# Fitting a nanobody to proteasome assembly chaperone 3

A phenylalanine sits on a strand of proteasome assembly chaperone 3 from Baetidae, amid a patch of mostly hydrophobic side chains. Here a script changes a nanobody aimed at that patch, and each trial is compared with the best design so far. All structures and binding effects are computed predictions, and none has been measured.

Target sequence: MIGRGKLSSRTTADVKLNSIMIDDSIEPTTVNKPTKKQENGVIFSKPINGLHTDFFINSYTDRYFIIITQTGSIGTLLSVEKDTTRVEKEVAEVYTIKVLLGKDEEDVHTAARFLAGQLDLPKPILFSFCVKDLGINVLKSILQTLKEHLN

Starting nanobody: QVQLVESGGGSVQAGGSLRLSCAASGSISSIALMGWFRQAPGKEREGVAALHVNNGSTYYANSVKGRFTVSLDNAKNTVYLQMNSLKPEDTALYYCAALTVGDGGGGGGDPRLYWGQGTQVTVSA

The predicted pose of the binder on its target:
């Protein structure tokens, strides 16, 4: 079955059972869906800089998958992983960023490094960004929102 | 590895409907997102619709909202794109895509995007 055996939060059966394979796009959409605890995924919406923004946060065995969209589209997909290396007897953190889909532009790289660095999660992150403006004030608001839902 | 095979393309007049299918095989348990992309001649590939396998959420380009519906039949390992009220602007090569995350059974968890070979949709005025 597509996607059923790879969830890092496999003990969280109440969120990602087979029944979620039903297409939600057919039912009337309202902004009232409650935020769920993150075991297999958390879905919520919040205005960021005055724009409706949808968030999906899911923790898989080997990484997080975080979708942030202001358009309802997927946008740019990129992977970010923190590495450590030595520079002049110091340990330095370096981020490896791979763009899987979309344009490989500086604003999404900057966004990924900023969010990954500030979140300091124990696993790599796969981001999907479809955000109109990835300026610093927007990124800080996104960061605050993510921290509230990632513990 | 994931293999994706699209079908259901063809020619139709404006206002008509088509249903695309994408059958997934291989290491499909690691798929987190499936979707449809399209590329018209001389244009860059663009996202059309996507479905989040784990929670059922769907995503659409503005140009297709209300006309296209993405769905998944997990029993058949097949994602569909129902395309209604087709317009000449929808003419393109349509690709199925699948995004894998997590440990695919020991190969390391690097995310990867797999593509089908595409199916042609032609909408005449």
């Amino acid at each position: 079955m597509i996607g059923r055996g790879k969830l890092s939060s496999r003990t969280t059966a109440d969120v990602k059972l087979n029944s979620i394979m039903i297409d939600d796009s057919i039912e009337p959409t309202t902004v009232n869906k409650p935020t769920k605890k993150q075991e297999n995924g958390v879905i919520f919406s919040k205005p960021i800089n005055g724009l409706h923004t949808d968030f999906f946060i899911n923790s898989y065995t080997d990484r997080y998958f975080i979708i942030i969209t202001q358009t309802g589209s997927i946008g740019t997909l990129l992977s970010v992983e923190k590495d450590t290396t030595r520079v002049e007897k110091e340990v330095a953190e370096v981020y490896t960023i791979k763009v899987l889909l979309g344009k490989d532009e500086e604003d999404v790289h900057t966004a990924a490094r900023f969010l990954a660095g500030q979140l300091d999660l124990p696993k790599p992150i796969l981001f999907s960004f479809c955000v109109k403006d990835l300026g610093i004030n927007v990124l800080k608001s996104i960061l605050q929102t993510l921290k509230e839902h990632l513990n | 590895q994931v293999q994706l095979v699209e079908s259901g393309g063809g020619s139709v007049q404006a206002g008509g409907s088509l249903r695309l299918s994408c059958a997934a095989s291989g290491s499909i348990s690691s798929i987190a997102l499936m979707g449809w992309f399209r590329q018209a001649p001389g244009k860059e590939r663009e996202g059309v619709a996507a479905l989040h396998v784990n929670n059922g959420s769907t995503y659409y380009a503005n140009s297709v909202k209300g006309r296209f519906t993405v769905s998944l039949d997990n029993a058949k390992n097949t994602v569909y794109l129902q395309m209604n009220s087709l317009k000449p602007e929808d003419t393109a090569l349509y690709y199925c895509a699948a995004l894998t995350v997590g440990d695919g059974g020991g190969g390391g968890g690097d995310p990867r995007l797999y593509w089908g070979q595409g199916t042609q949709v032609t909408v005449s005025a």

Numbering runs sequentially along each chain, without an antibody scheme. The phenylalanine is target Phe65. All changes are in the binder, mostly in its recognition loops, CDR1, CDR2 and CDR3.

## Trial 1: L33K + G109Y

What happens with lysine in CDR1 and tyrosine in CDR3?

Result: Predicted affinity is far lower. Binder Leu33 originally packs on target Ile74, and the Gly109 backbone hydrogen-bonds to target Asp62 and Arg63. The variant has no reliable pose, so a charge near hydrophobic surface and a crowded loop are only possible explanations.

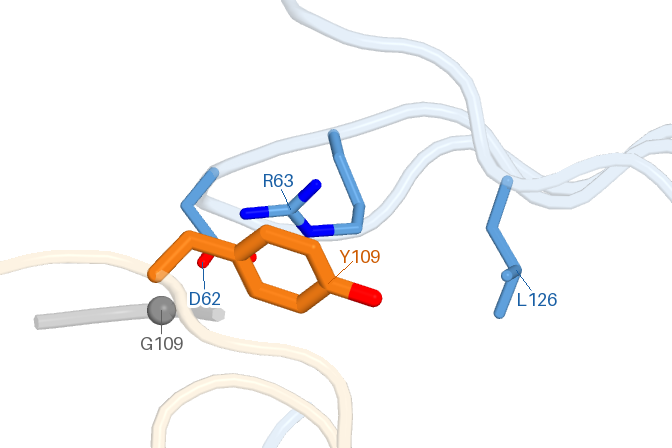
G109Y beside target Asp62, Arg63 and Leu126, with the old side chain gray, the new one orange and target residues blue. These views use one predicted model apiece and draw its polar contacts as dashes; the text follows the consensus of the predictions, so the two can differ.

## Trial 2: L33I + V101F + G105E

How does a CDR1 isoleucine fare with phenylalanine and glutamate in CDR3?

Result: The set is predicted to be strongly deleterious. Binder residue 33 trades target Ile74 for Phe65, while Phe101 adds target Phe65 and Leu126 to valine's partners, Tyr60 and Arg63. Residue 105 has no stable contact either way. The binder shifts and Ala32 loses target Phe65, suggesting that the new packing displaces the old.

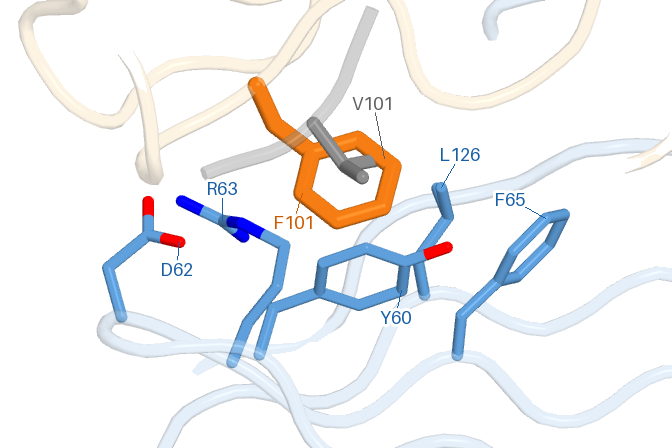
V101F with target Tyr60, Arg63, Phe65 and Leu126.

## Trial 3: A32I + L113V

What about a larger side chain in CDR1 and a smaller one in CDR3?

Result: The pair is predicted to boost binding, and both changes carry forward. Binder Ile32 keeps alanine's partners, target Tyr60 and Phe65, and may cover their rings more fully. Residue 113 leaves target Leu101 and only grazes Leu77 and Leu100. Binder His52 also gains a hydrogen bond to target Tyr60, so no single change can claim the credit.

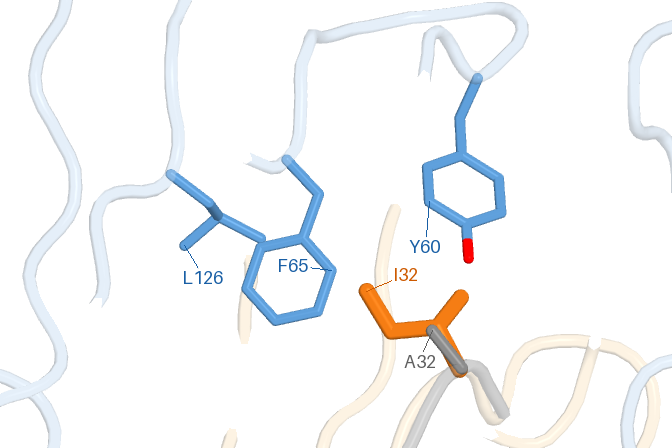
A32I with target Tyr60, Phe65 and Leu126.

## Trial 4: N55R

Does arginine suit this CDR2 position?

Result: Predicted affinity is lower. Like asparagine, binder Arg55 lies against target Ile43 and Phe56, neither of which can pair with its charge. Accommodating it may cost neighbouring contacts: binder Asn54 stops packing on target Tyr60, and Tyr59 leaves target Thr69.

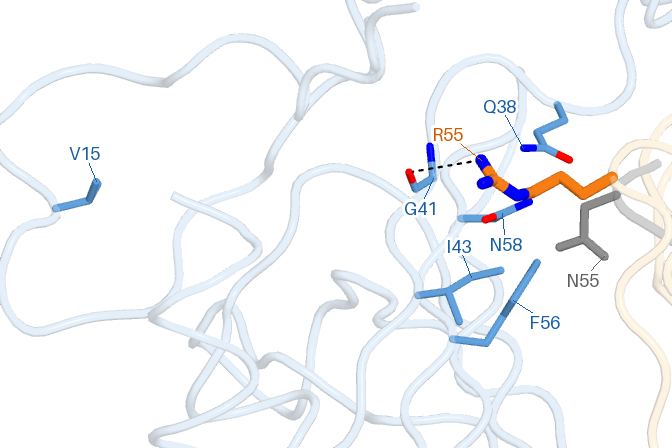
N55R with target Ile43, Phe56 and Asn58.

## Trial 5: S29Y + G109R

What do tyrosine in CDR1 and arginine in CDR3 bring?

Result: Together they are predicted to diminish binding. Binder Tyr29 rests on target Arg4, which serine only brushed. Residue 109, formerly grazing target Asp62 and Arg63, now grazes just Arg63, where like charges may repel. Binder Tyr59 again loses target Thr69.

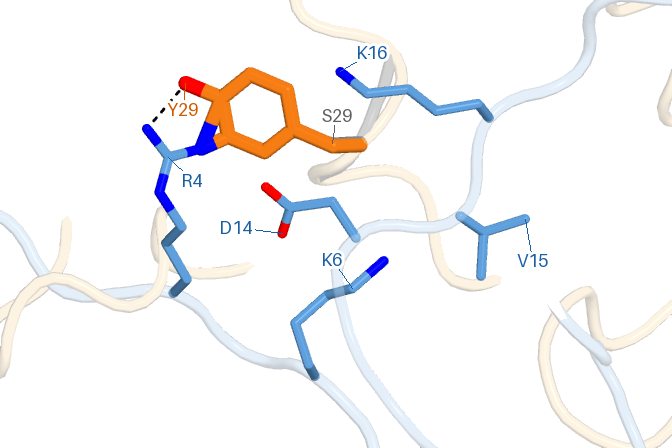
S29Y with target Arg4, Lys6 and Val15.

## Trial 6: I28Y + P111R

Can tyrosine and arginine replace a CDR1 isoleucine and a CDR3 proline?

Result: A large drop in affinity is predicted. Binder Ile28 had packed on target Ile2 and made a backbone hydrogen bond to Gly3, while Pro111 lay against target Arg63 and Leu126. No trustworthy pose emerges. Exchanging a rigid proline for a positive charge beside target Arg63 is one plausible cause.

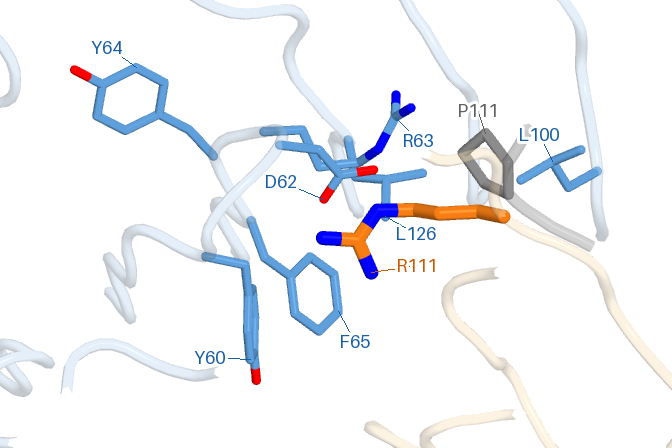
P111R with target Arg63, Phe65, Leu100 and Leu126.

## Trial 7: I32W + V53W + G109H

How do three aromatic side chains, one per loop, fare?

Result: They are predicted to diminish binding sharply. Binder Trp32 extends beyond target Tyr60 and Phe65 to Arg63 and Leu126. The His109 backbone hydrogen-bonds to target Arg63, but Trp53 loses valine's contact with target Ile2. Binder His52, Asn54 and Asn55 all shed contacts, as though the added bulk pushes CDR2 aside.

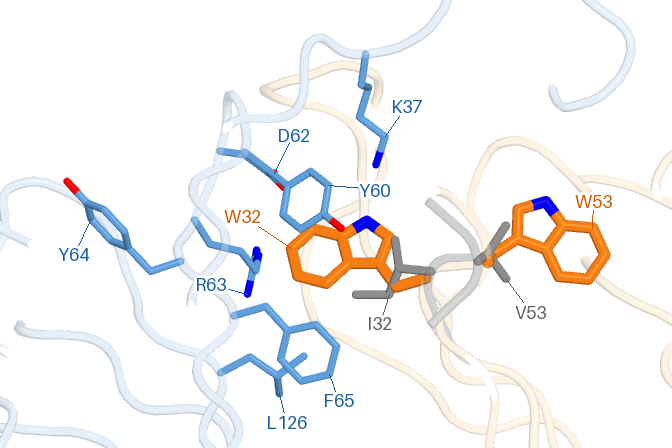
I32W and V53W with target Tyr60, Arg63, Phe65 and Leu126.

## Trial 8: N54G + N55Q + V101L

What follows from replacing two CDR2 asparagines and lengthening a CDR3 valine?

Result: Predicted affinity is higher, and all three changes are kept. Binder Gly54 gives up hydrogen bonds to target Gly3 and Tyr60, while Gln55 retains target Ile43 and Phe56. Binder Leu101 reaches target Lys36 and Tyr60 as well as valine's partner, Arg63. That longer reach or a more flexible CDR2 may outweigh the lost bonds.

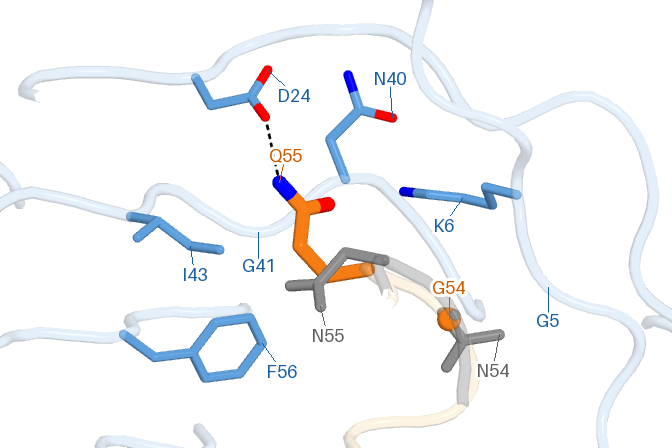
N54G and N55Q with target Lys6, Ile43 and Phe56.

## Trial 9: G54H + G102Q

What if glycines in CDR2 and CDR3 acquire side chains?

Result: The pair is predicted to be deleterious. Where glycine skimmed target Lys6, binder His54 packs on target Gly3 and hydrogen-bonds to its backbone. Residue 102 has no lasting contact before or after. Binder Asn77 loses target Met1 and Ile2, which may offset the new bond.

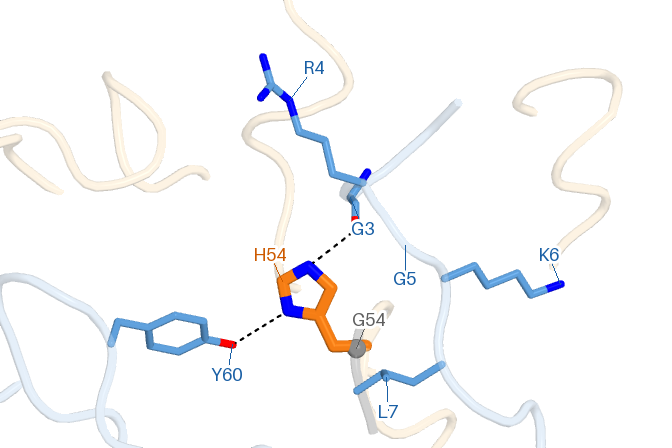
G54H with target Gly3, Lys6 and Tyr60.

## Trial 10: D110E

Does the length of this CDR3 acid matter?

Result: The change is predicted to be neutral and is not kept. Both binder residues form a salt bridge with target Lys98, and glutamate avoids aspartate's close approach to the like-charged target Glu81. Lost contacts with the target's N-terminus may cancel any benefit.

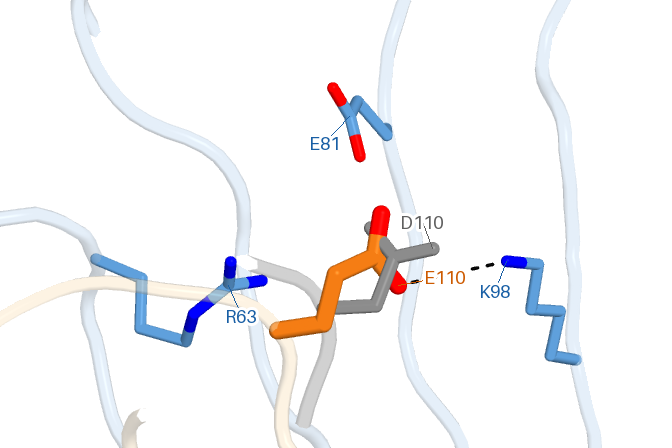
D110E with target Arg63, Glu81 and Lys98.

## Trial 11: Y59L

How does leucine compare with this CDR2 tyrosine?

Result: Leucine is predicted to be beneficial and joins the best design so far. Binder Tyr59 spread across target Ile67, Thr69, Gly72, Ser73 and Ile74, whereas Leu59 concentrates on Phe56 and Ile67. The smaller, nonpolar side chain seems to let the nanobody reseat. Despite some lost contacts, binder Leu33 gains target Phe65, Phe37 gains target Ile74, and Glu44 reaches target Lys103.

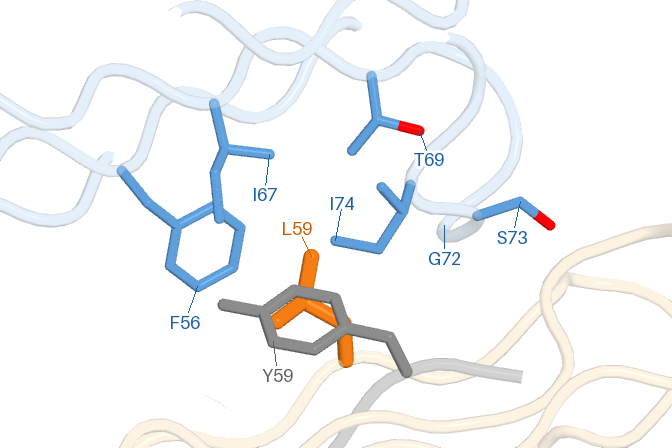
Y59L with target Phe56, Ile67, Thr69 and Ile74.

## Trial 12: I32L

Is leucine interchangeable with isoleucine in CDR1?

Result: Predicted affinity falls steeply. Both binder residues pack on target Tyr60 and Phe65, so the contacts do not explain the drop. The pose shifts, and where the side chain branches may determine how it fits against the rings.

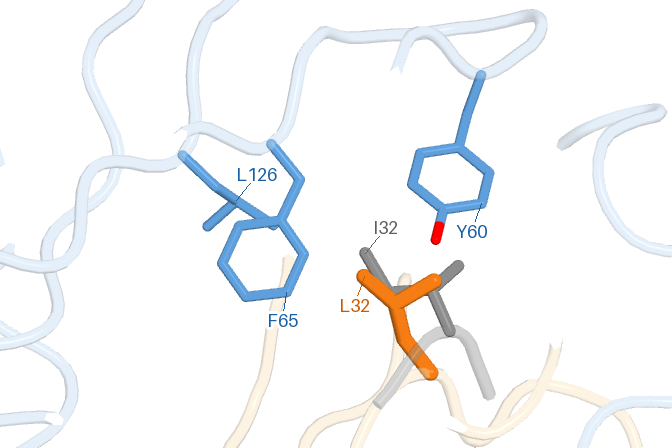
I32L with target Tyr60, Phe65 and Leu126.

## Trial 13: I32Y

What does tyrosine do at the same position?

Result: It is predicted to be highly deleterious. Binder Tyr32 keeps target Tyr60, reaches Arg63 and Leu126, and hydrogen-bonds to Asp62. However, it leaves target Phe65, and binder Leu101 loses target Tyr60. The new hydrogen bond appears to be poor compensation for that packing.

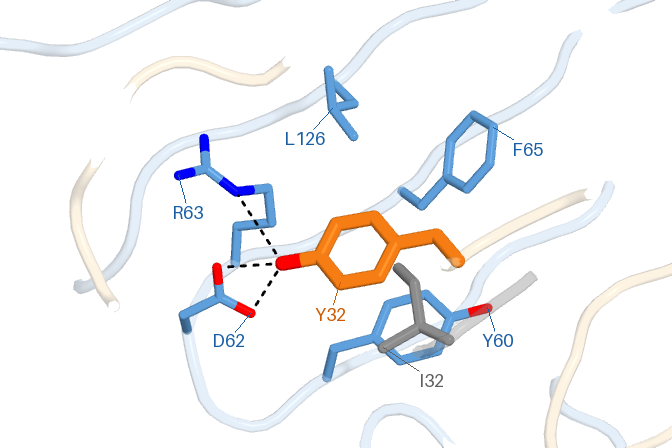
I32Y with target Tyr60, Asp62, Arg63 and Phe65.

## Trial 14: I28T

How does a small polar residue behave early in CDR1?

Result: Predicted affinity is about the same, and isoleucine stays. Binder Ile28 no longer touches the target consistently, and neither does threonine, which probably explains the tolerance.

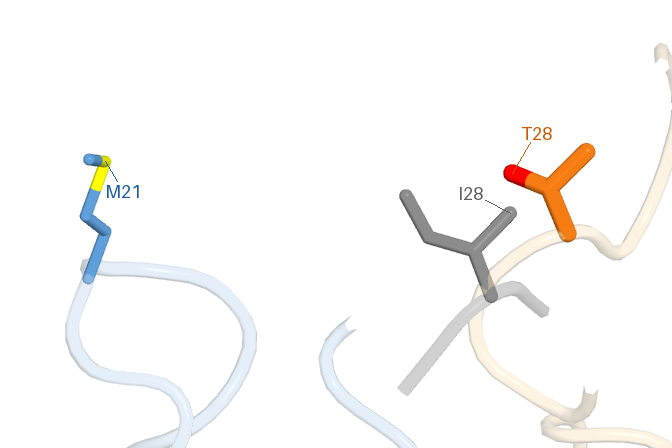
I28T with target Met21.

## Trial 15: S29T + L101G + D110E

What comes of threonine in CDR1 with glycine and glutamate in CDR3?

Result: The combination is predicted to diminish binding. Binder Thr29 turns a glancing contact with target Arg4 into packing and a backbone hydrogen bond, and Glu110 firms a slight contact with target Lys98 into a salt bridge. But Gly101 abandons target Tyr60 and Arg63, and binder Asp103 approaches the like-charged target Asp62. Losing leucine is a likely cause, though it is not tested alone.

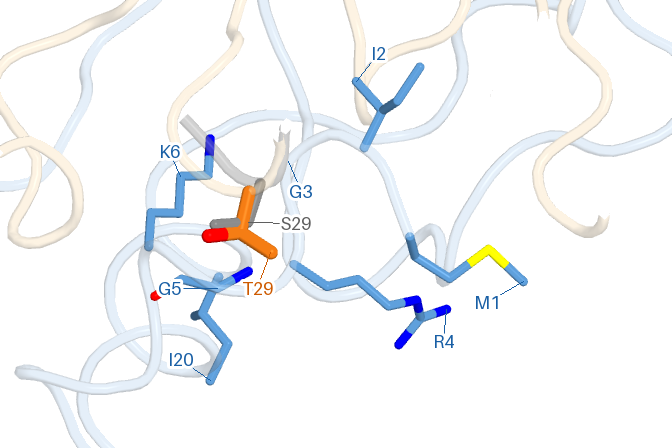
S29T with target Ile2, Gly3 and Arg4.

## Trial 16: S29P + I31Y + V53R

How do proline and tyrosine in CDR1 combine with arginine in CDR2?

Result: Lower affinity is predicted. Binder Ser29 only brushed target Arg4, Ile31 and Val53 had no persistent partners, and none of the replacements finds one. The contacts offer little explanation, though the loops may change shape.

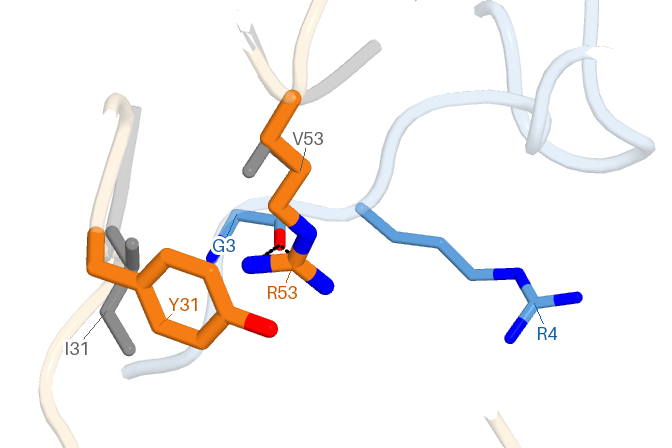
V53R and I31Y with target Gly3 and Arg4.

## Trial 17: G54S + G56Q + G105D

What happens when three loop glycines become polar residues?

Result: The set is predicted to be neutral and is not adopted. Binder Gly54 and Gly56 only skimmed target Arg4 and Val15. Ser54 now hydrogen-bonds to target Tyr60, while Gln56 and Asp105 find no steady partner. Binder Gln55 gains contacts with target Val42, Ile43 and Asn58, but lost flexibility or displaced water may cancel these gains.

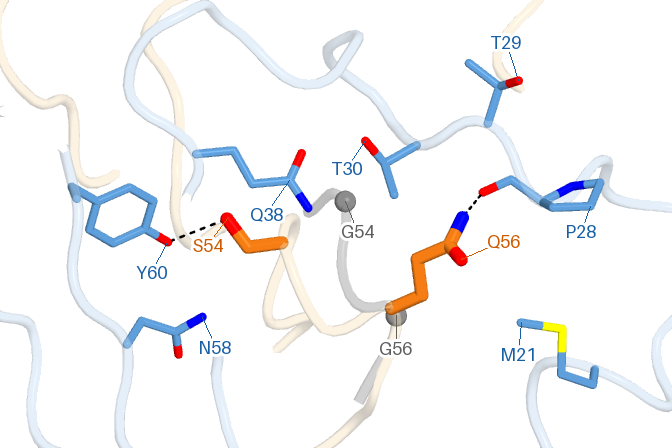
G54S and G56Q with target Gln38, Asn58 and Tyr60.

## The best design overall

The design from trial 11 carries A32I + N54G + N55Q + Y59L + V101L + L113V. Its predicted affinity is far higher than the starting nanobody's, and its interface is modelled with confidence.

Final sequence: QVQLVESGGGSVQAGGSLRLSCAASGSISSIILMGWFRQAPGKEREGVAALHVGQGSTLYANSVKGRFTVSLDNAKNTVYLQMNSLKPEDTALYYCAALTLGDGGGGGGDPRVYWGQGTQVTVSA

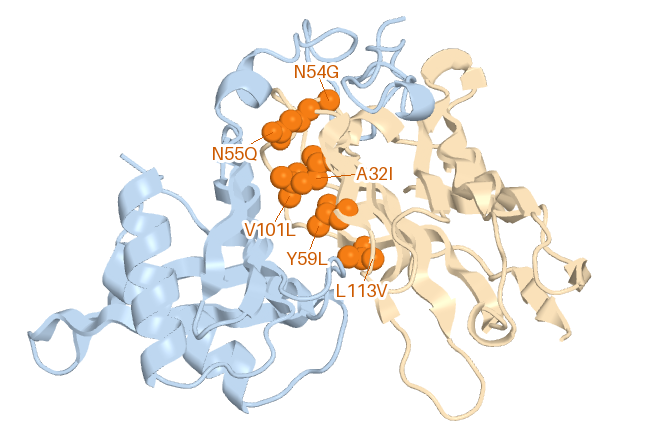
The final complex, with the target pale blue, the binder pale orange and the changed side chains as orange spheres.

## What this target wants

The predictions favor medium-sized hydrophobic side chains over the target's strands. Target Phe65 is covered by binder Ile32, Leu33, His52 and Leu99. Position 32 is especially selective, preferring isoleucine to leucine or tyrosine. Leucine suits binder position 59, against target Phe56 and Ile67, and position 101, against target Tyr60 and Arg63.

Around this centre, binder Pro111 packs on target Arg63 and Leu126, while Phe37, Val113 and Trp115 meet target Leu101. Polar contacts complete the modelled interface: binder Gln55 hydrogen-bonds to target Asn58, Glu44 pairs with target Lys103, and the Gly109 backbone bonds to target Arg63.

The predictions argue against arginine at binder position 55, large rings at 32, and trading central packing for extra polar contacts. Replacing binder Gly109 or Pro111, or removing the side chain at 101, also looks risky, although those changes appear only in combination with others.